The target is a YceI family protein from Acidobacteriota.

Target sequence: MKRAMLLLSLLALPVCASPTRYYVKPVYTSIRFSIVKWGVLKEEGIFRDFDGTLIYDPAHPEGSQIDVVAKTASLDTKNSARDQTVIGEDFLDAARYPTLEFHSTAVDHNFVTGNLTIHGTTRSVRFPVTSLGVHEIASIGKMAGFETTFTINRRDFGVLGSRWGAVPGVLSDNVELHITIGAITRP

Starting nanobody, numbered sequentially along the chain: QVQLVESGGGLVQAGGSLRLSCAASRSISDAKVVGWYRQAPGKQRELVADITFLGSIFYADSVKGRFTIARDNAKNTAYLQMNSLKPEDTAVYYCNAQAPFLEEVDLWGQGTQVTVSS

Co-folded model of the target and the binder:
Amino acid sequence: MKRAMLLLSLLALPVCASPTRYYVKPVYTSIRFSIVKWGVLKEEGIFRDFDGTLIYDPAHPEGSQIDVVAKTASLDTKNSARDQTVIGEDFLDAARYPTLEFHSTAVDHNFVTGNLTIHGTTRSVRFPVTSLGVHEIASIGKMAGFETTFTINRRDFGVLGSRWGAVPGVLSDNVELHITIGAITRP
Amino acid sequence: QVQLVESGGGLVQAGGSLRLSCAASRSISDAKVVGWYRQAPGKQRELVADITFLGSIFYADSVKGRFTIARDNAKNTAYLQMNSLKPEDTAVYYCNAQAPFLEEVDLWGQGTQVTVSS
Repeated sequence: MKRAMLLLSLLALPVCASPTRYYVKPVYTSIRFSIVKWGVLKEEGIFRDFDGTLIYDPAHPEGSQIDVVAKTASLDTKNSARDQTVIGEDFLDAARYPTLEFHSTAVDHNFVTGNLTIHGTTRSVRFPVTSLGVHEIASIGKMAGFETTFTINRRDFGVLGSRWGAVPGVLSDNVELHITIGAITRP
Repeated sequence: QVQLVESGGGLVQAGGSLRLSCAASRSISDAKVVGWYRQAPGKQRELVADITFLGSIFYADSVKGRFTIARDNAKNTAYLQMNSLKPEDTAVYYCNAQAPFLEEVDLWGQGTQVTVSS
């Protein structure tokens, strides 16, 4: 009696949400980084050209998948000579490694873990993520927003610089990433 | 300009199968996404399945296990194999391809009718 009623009740419950495909929109998204020079100067930049998709269910984020690719040569530090140096063979080497990539392996309400590829080297990273919510927007569909800040060590990816640039204290090994993602469905 | 042309629709009995084809006039192997949408009368268009340039495949819950998306880059064609069809699968099916990166080109076919009789 009680168990049969409970089973019927569970079968009758509406599914509140299901996973769906979202497409990252560059106009709603920012991929920024910063590095410290000489211990005292923060240098910042962005990647201007990227694509991404996600499968996302806000009720059950553990089933989510996040895939992002950025063009290495789209780096912009507001200094063209510096940009050419950073995308050159001593650093990111865009000619040989034209993309940076991230592919998630695990997601929960507060953290994302996945494989980050920079300079042809792949490392697993885990970072906190803040969901900004999901809203229905007229003429667009559903929009999901996320933000994260986390740190990587450029040497773990073989981004060492020239002998001149590798002198201790010139550039920090740590690179701070500041990422905001806006993604939409396509009804 | 690139055109997408769907084919393979028609009338089929419940439990039957159809294979939809989407032929592109030029290569779509670098498209960010190639996918299939459907729209039944009085309903909003919904994503059925897609495949991204990064190899991620998505299926709507209503079609998981019954439908399979595939692409043939040599023929510039995407396919939707639809098995175990149900009357609720009745809709116009549209092929979609999205350009990569900063290109803001979104291509749609004209649609192909699929009708599943009980």

None of these binders has been made or tested, so every structure and outcome here is a prediction.

## Round 1

The way I see it, K32I/F58T/F101K is a predicted loss for binding. In the starting binder, our template, K32 forms a salt bridge with target D51, F58 rests against the target strand around R21, and F101 covers target D49, F50, D51, V69 and K71. The variant cannot be placed reliably, perhaps because it gives up that bridge and two rings at once.

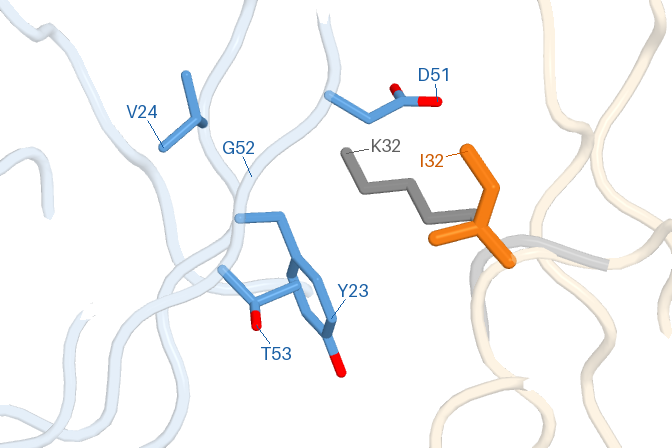
K32I is overlaid on the earlier pose near target V24 and D51, with the old side chain gray, the new one orange and the target blue. Here and below, any dashes link polar atoms that lie close in one sampled model; some don't hold up in repeat predictions, and the text doesn't count them.

## Round 2

Bearing K32L/S56D, the binder is predicted to bind less strongly. No dependable pose emerges, so we reason from the old contacts. Leucine cannot keep the salt bridge to target D51, and aspartate replaces a serine that hydrogen-bonds to target R21. Either change could be responsible.

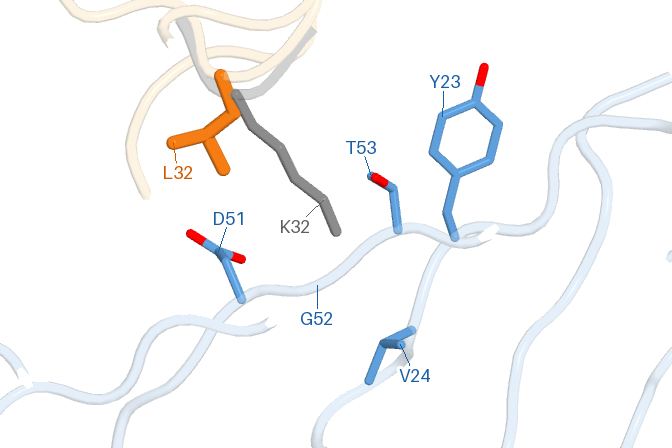
K32L is laid onto the earlier pose beside target V24 and D51.

## Round 3

With F53W/S56I/Q98Y, predicted binding weakens. In the template, binder F53 lies against target D51 and V69, S56 bonds to target R21, and Q98 touches target Y23 and R186. All three side chains grow, so crowding is plausible, but the new pose is too uncertain to tell.

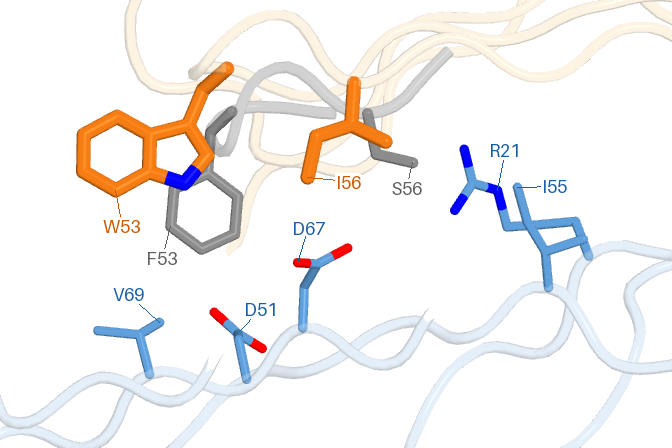
S56I and F53W are overlaid on the earlier pose near target R21, D51 and V69.

## Round 4

P100N/L102R is likely a large improvement in modelled binding. The contacts don't explain it: binder position 100 only grazes target D51 before and after, and R102 makes no lasting contact where L102 touched target D49. Removing proline may let the CDR3 loop settle differently, though that is a guess. This variant becomes the template.

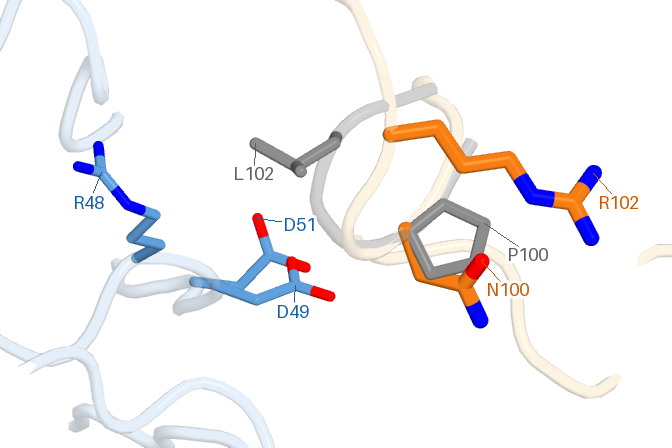
P100N and L102R appear with target R48, D49 and D51.

## Round 5

K32F/T52S/Q98F appears to improve predicted binding. Binder position 32 trades its salt bridge and hydrogen bonds for a ring spread over target D51, G52, T53 and V69. Glycine has no side chain, so G52 plausibly leaves room for it. Binder S52 makes lighter contact than threonine did, and F98 stays on target Y23 without glutamine's bond to R186.

Elsewhere, binder N100 gains contact with target P26 and a backbone hydrogen bond to D51, while the binder's framework residues Y37 and R45 lose contacts. We carry all three edits forward.

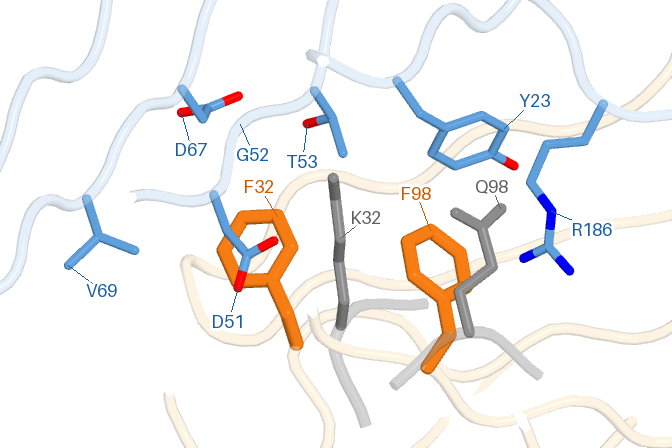
K32F and Q98F are shown with target Y23, D51, G52, T53, V69 and R186.

## Round 6

As I read it, A99Y/N100E/D106V is a large predicted loss for binding. Binder A99 only brushed target D51, but N100 hydrogen-bonded to it, and binder D106 paired with target R186. The variant has no trustworthy pose. I suspect that glutamate beside an aspartate is repulsive, although the bulky tyrosine or the missing salt bridge could also matter.

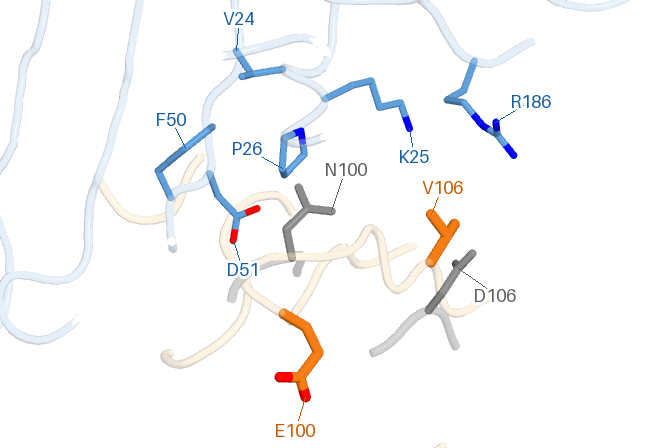
N100E and D106V appear with target P26, D51 and R186.

## Round 7

Bearing V33F/N100I, the binder is expected to bind far less strongly. Binder F33 keeps target Y23 and adds T53, but I100 loses the hydrogen bonds to target D51 and the contact with P26. Binder F32 also comes off target D51, G52 and T53. The added hydrophobic bulk seems a poor trade for that network.

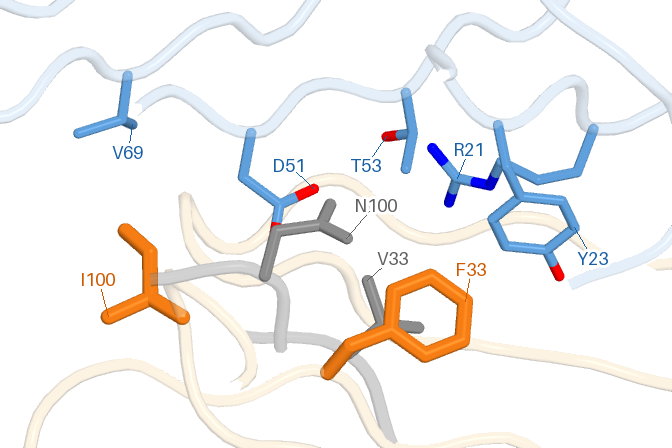
N100I and V33F appear near target Y23, D51 and T53, with the old binder laid onto the new pose.

## Round 8

With S56Y/F58L, computed binding weakens sharply. Binder Y56 reaches target Q65, I66, D67, H103 and S104, but gives up serine's side-chain bonds to R21 and D67. Binder L58 and L47 lose contact with target R21, and binder D50 loses its bond to target Y23. The new contacts apparently cannot make up for loosening this region.

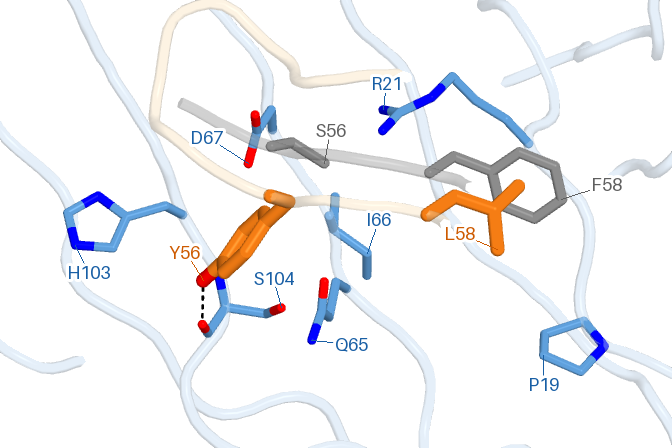
S56Y and F58L are shown with target R21, Q65, D67 and H103.

## Round 9

D50E/F98S is likely a setback for predicted binding. Binder E50 preserves the salt bridge to target R21 and the bond to Y23, while S98 swaps packing against target Y23 for a hydrogen bond to R186. Binder S56, however, loses both bonds to target R21. The longer acid may disturb that arginine, or the missing ring may be the cost.

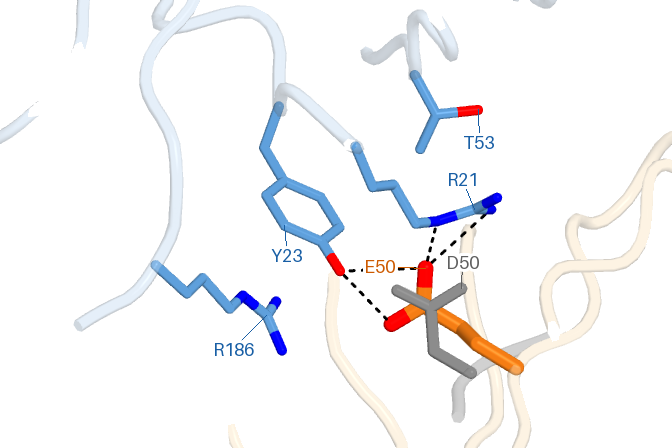
D50E appears with target R21, Y23 and T53.

## Round 10

D50R/S56A/F58M appears to impair modelled binding severely. All three original binder residues engage target R21, through a salt bridge, hydrogen bonds and packing, respectively. No reliable pose is found, but putting a positive charge beside that arginine while removing its other partners is a plausible cause.

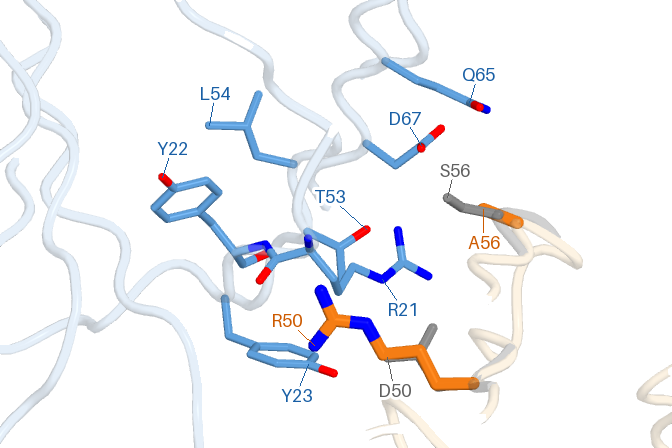
D50R and S56A are overlaid on the earlier pose near target R21, Y23 and D67.

## Round 11

To my eye, D50S/F58M is a heavy loss for predicted binding. Serine cannot form the salt bridge to target R21, and methionine lacks the flat ring that lay on target T20, R21 and I55. The pose is again unresolved. No positive charge is added here, which suggests that losing these partners is damaging even without repulsion.

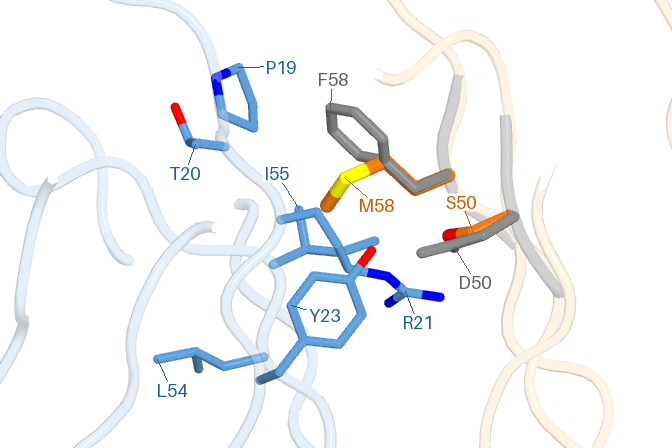
D50S and F58M are laid onto the earlier pose near target T20, R21, Y23 and I55.

## Round 12

Bearing S56T/F98A, the binder is predicted to hold the target much more weakly. Binder T56 keeps a hydroxyl, but bonds to target D67 and H103 and lets go of R21. Binder A98 no longer reaches target Y23, and F32 loses target D51, G52 and T53. Even a conservative swap may redirect hydrogen bonds, though we cannot separate it from the lost ring.

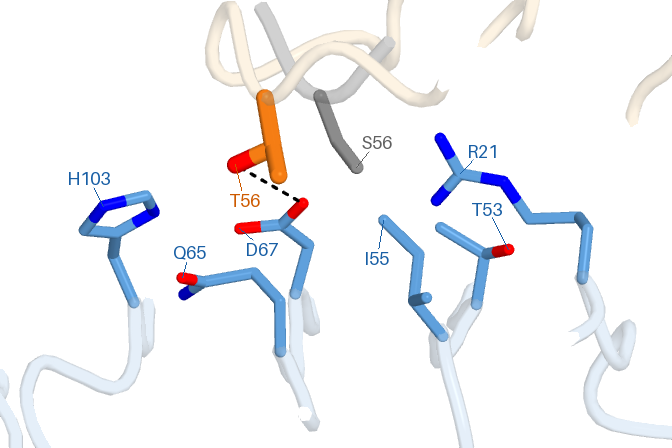
S56T is shown with target R21, Q65, D67 and H103.

## Round 13

With S52N/S56Y, predicted binding falls steeply. Binder N52 gains a hydrogen bond to target T53, but Y56 lies against target D67 and H103 with none of serine's bonds to R21 or D67. Binder F32 and L54 shed contacts too. Tyrosine is probably too long to do serine's job here.

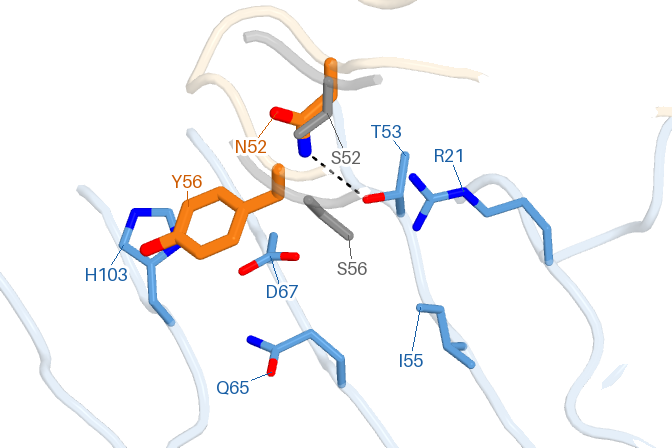
S52N and S56Y appear with target R21, T53, D67 and H103.

## Round 14

V33N/D50A/D106N is likely a major setback for computed binding. The binder loses the acids that paired with target R21 and R186, and the valine against target Y23 turns polar. Without a credible new pose, I can only infer that the missing salt bridges contribute.

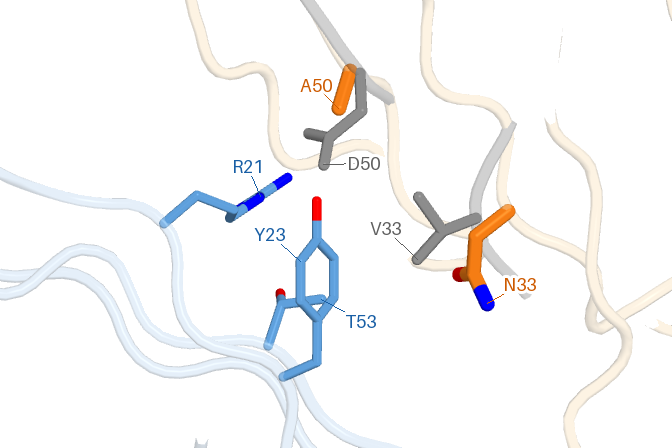
D50A and V33N are overlaid on the earlier pose near target R21, Y23 and T53.

## Round 15

F53L/A99S/V105I appears to improve modelled binding. Binder positions 53 and 105 have no persistent target contact before or after, and 99 only skims target D51, so direct contacts don't explain the gain. It may be indirect: binder F32 now touches target D67, S52 hydrogen-bonds to that same aspartate, and binder L54 exchanges target V68 for E101. This is our new template.

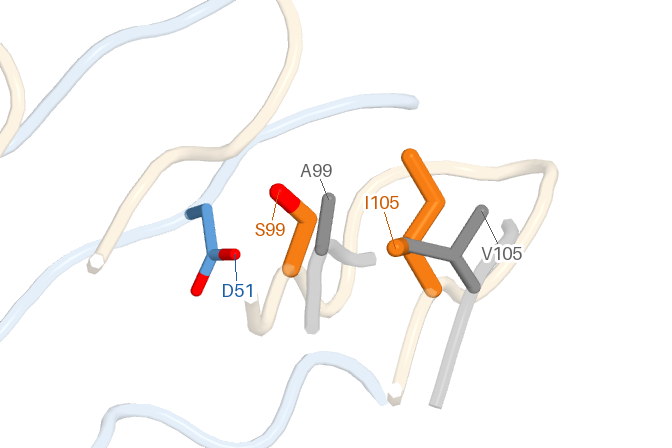
A99S and V105I are shown with target D51.

## Round 16

The way I see it, F32H/V33Q is a large predicted loss. Binder H32 gains a hydrogen bond to target D51 but loses T53 and V69. Binder Q33 keeps target Y23 and bonds to T53, while binder D50 packs less closely with target R21. This patch seems to value nonpolar coverage above extra hydrogen bonds.

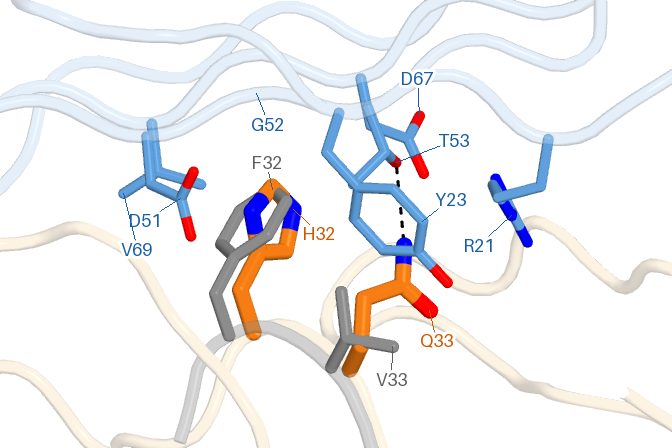
F32H and V33Q appear with target Y23, D51, T53 and V69.

## Round 17

Bearing N96S/E104G, the binder is predicted to bind more strongly. Yet binder N96's hydrogen bond to target R186 and E104's salt bridge to target K25 both vanish, and neither replacement makes a stable contact. Binder D106 loses its bridge to target R186 too, and F98 moves from target Y23 and R186 to P187. The contacts don't account for the gain, but they suggest those bonds are dispensable. Both edits join the template.

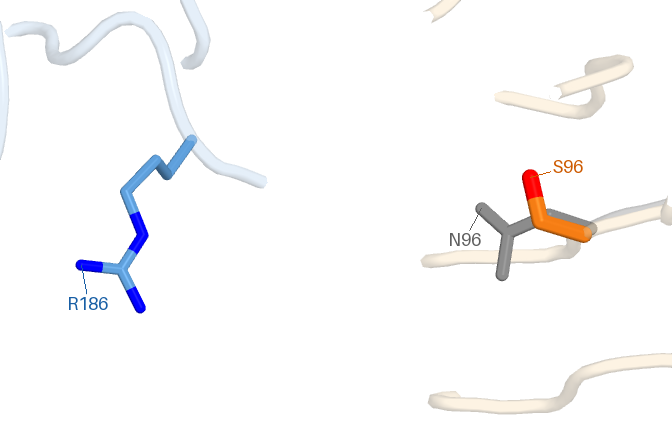
N96S is shown with target R186.

## Round 18

With S52R/F98W/N100F, predicted binding weakens greatly. In the template, binder S52 bonds to target D67, F98 touches target P187, and N100 bonds to target D51 and the backbone of V24. The variant cannot be placed with confidence. Three larger side chains may crowd the interface, and phenylalanine cannot replace asparagine's side-chain bonds.

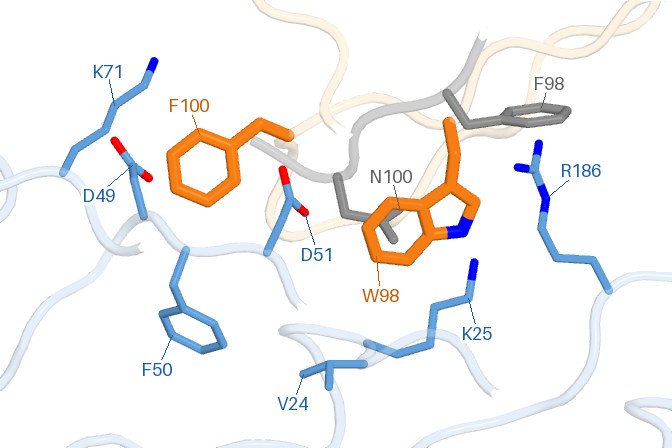
N100F and F98W appear with target V24, D51 and R186.

## What the target wants

The best design overall is the template from round 17, predicted to bind far better than the start. It carries K32F/T52S/F53L/N96S/Q98F/A99S/P100N/L102R/E104G/V105I.

Final sequence: QVQLVESGGGLVQAGGSLRLSCAASRSISDAFVVGWYRQAPGKQRELVADISLLGSIFYADSVKGRFTIARDNAKNTAYLQMNSLKPEDTAVYYCSAFSNFREGIDLWGQGTQVTVSS

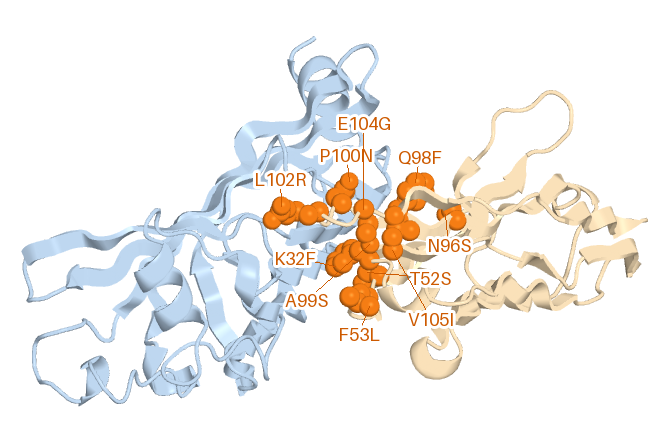
The final complex shows the target in pale blue and the binder in pale orange, with side chains changed from the start as orange spheres.

Every round combines edits, so preferences at single positions are inferences. Around target R21, the predictions favor three binder partners: aspartate at 50 for the salt bridge and a bond to target Y23, a small serine at 56 for hydrogen bonds, and phenylalanine at 58 for packing. Beside them, a compact valine at binder position 33 suits target Y23.

Around target D51, they favor binder F32 lying across target G52, T53 and V69, with binder N100 bonding to target D51 and V24. Binder F101 covers the neighboring surface, including target F50 and K71, while binder S52 and L54 engage target D67.

The predictions argue against removing or reversing the binder's charge at 50, enlarging 56, putting polar residues at 33, giving up the rings at 32, 58 or 101, and replacing N100 with an acidic or hydrophobic side chain. Salt bridges to target K25 and R186 look optional, and extra contacts seem to help little when they cost the networks around target R21 and D51.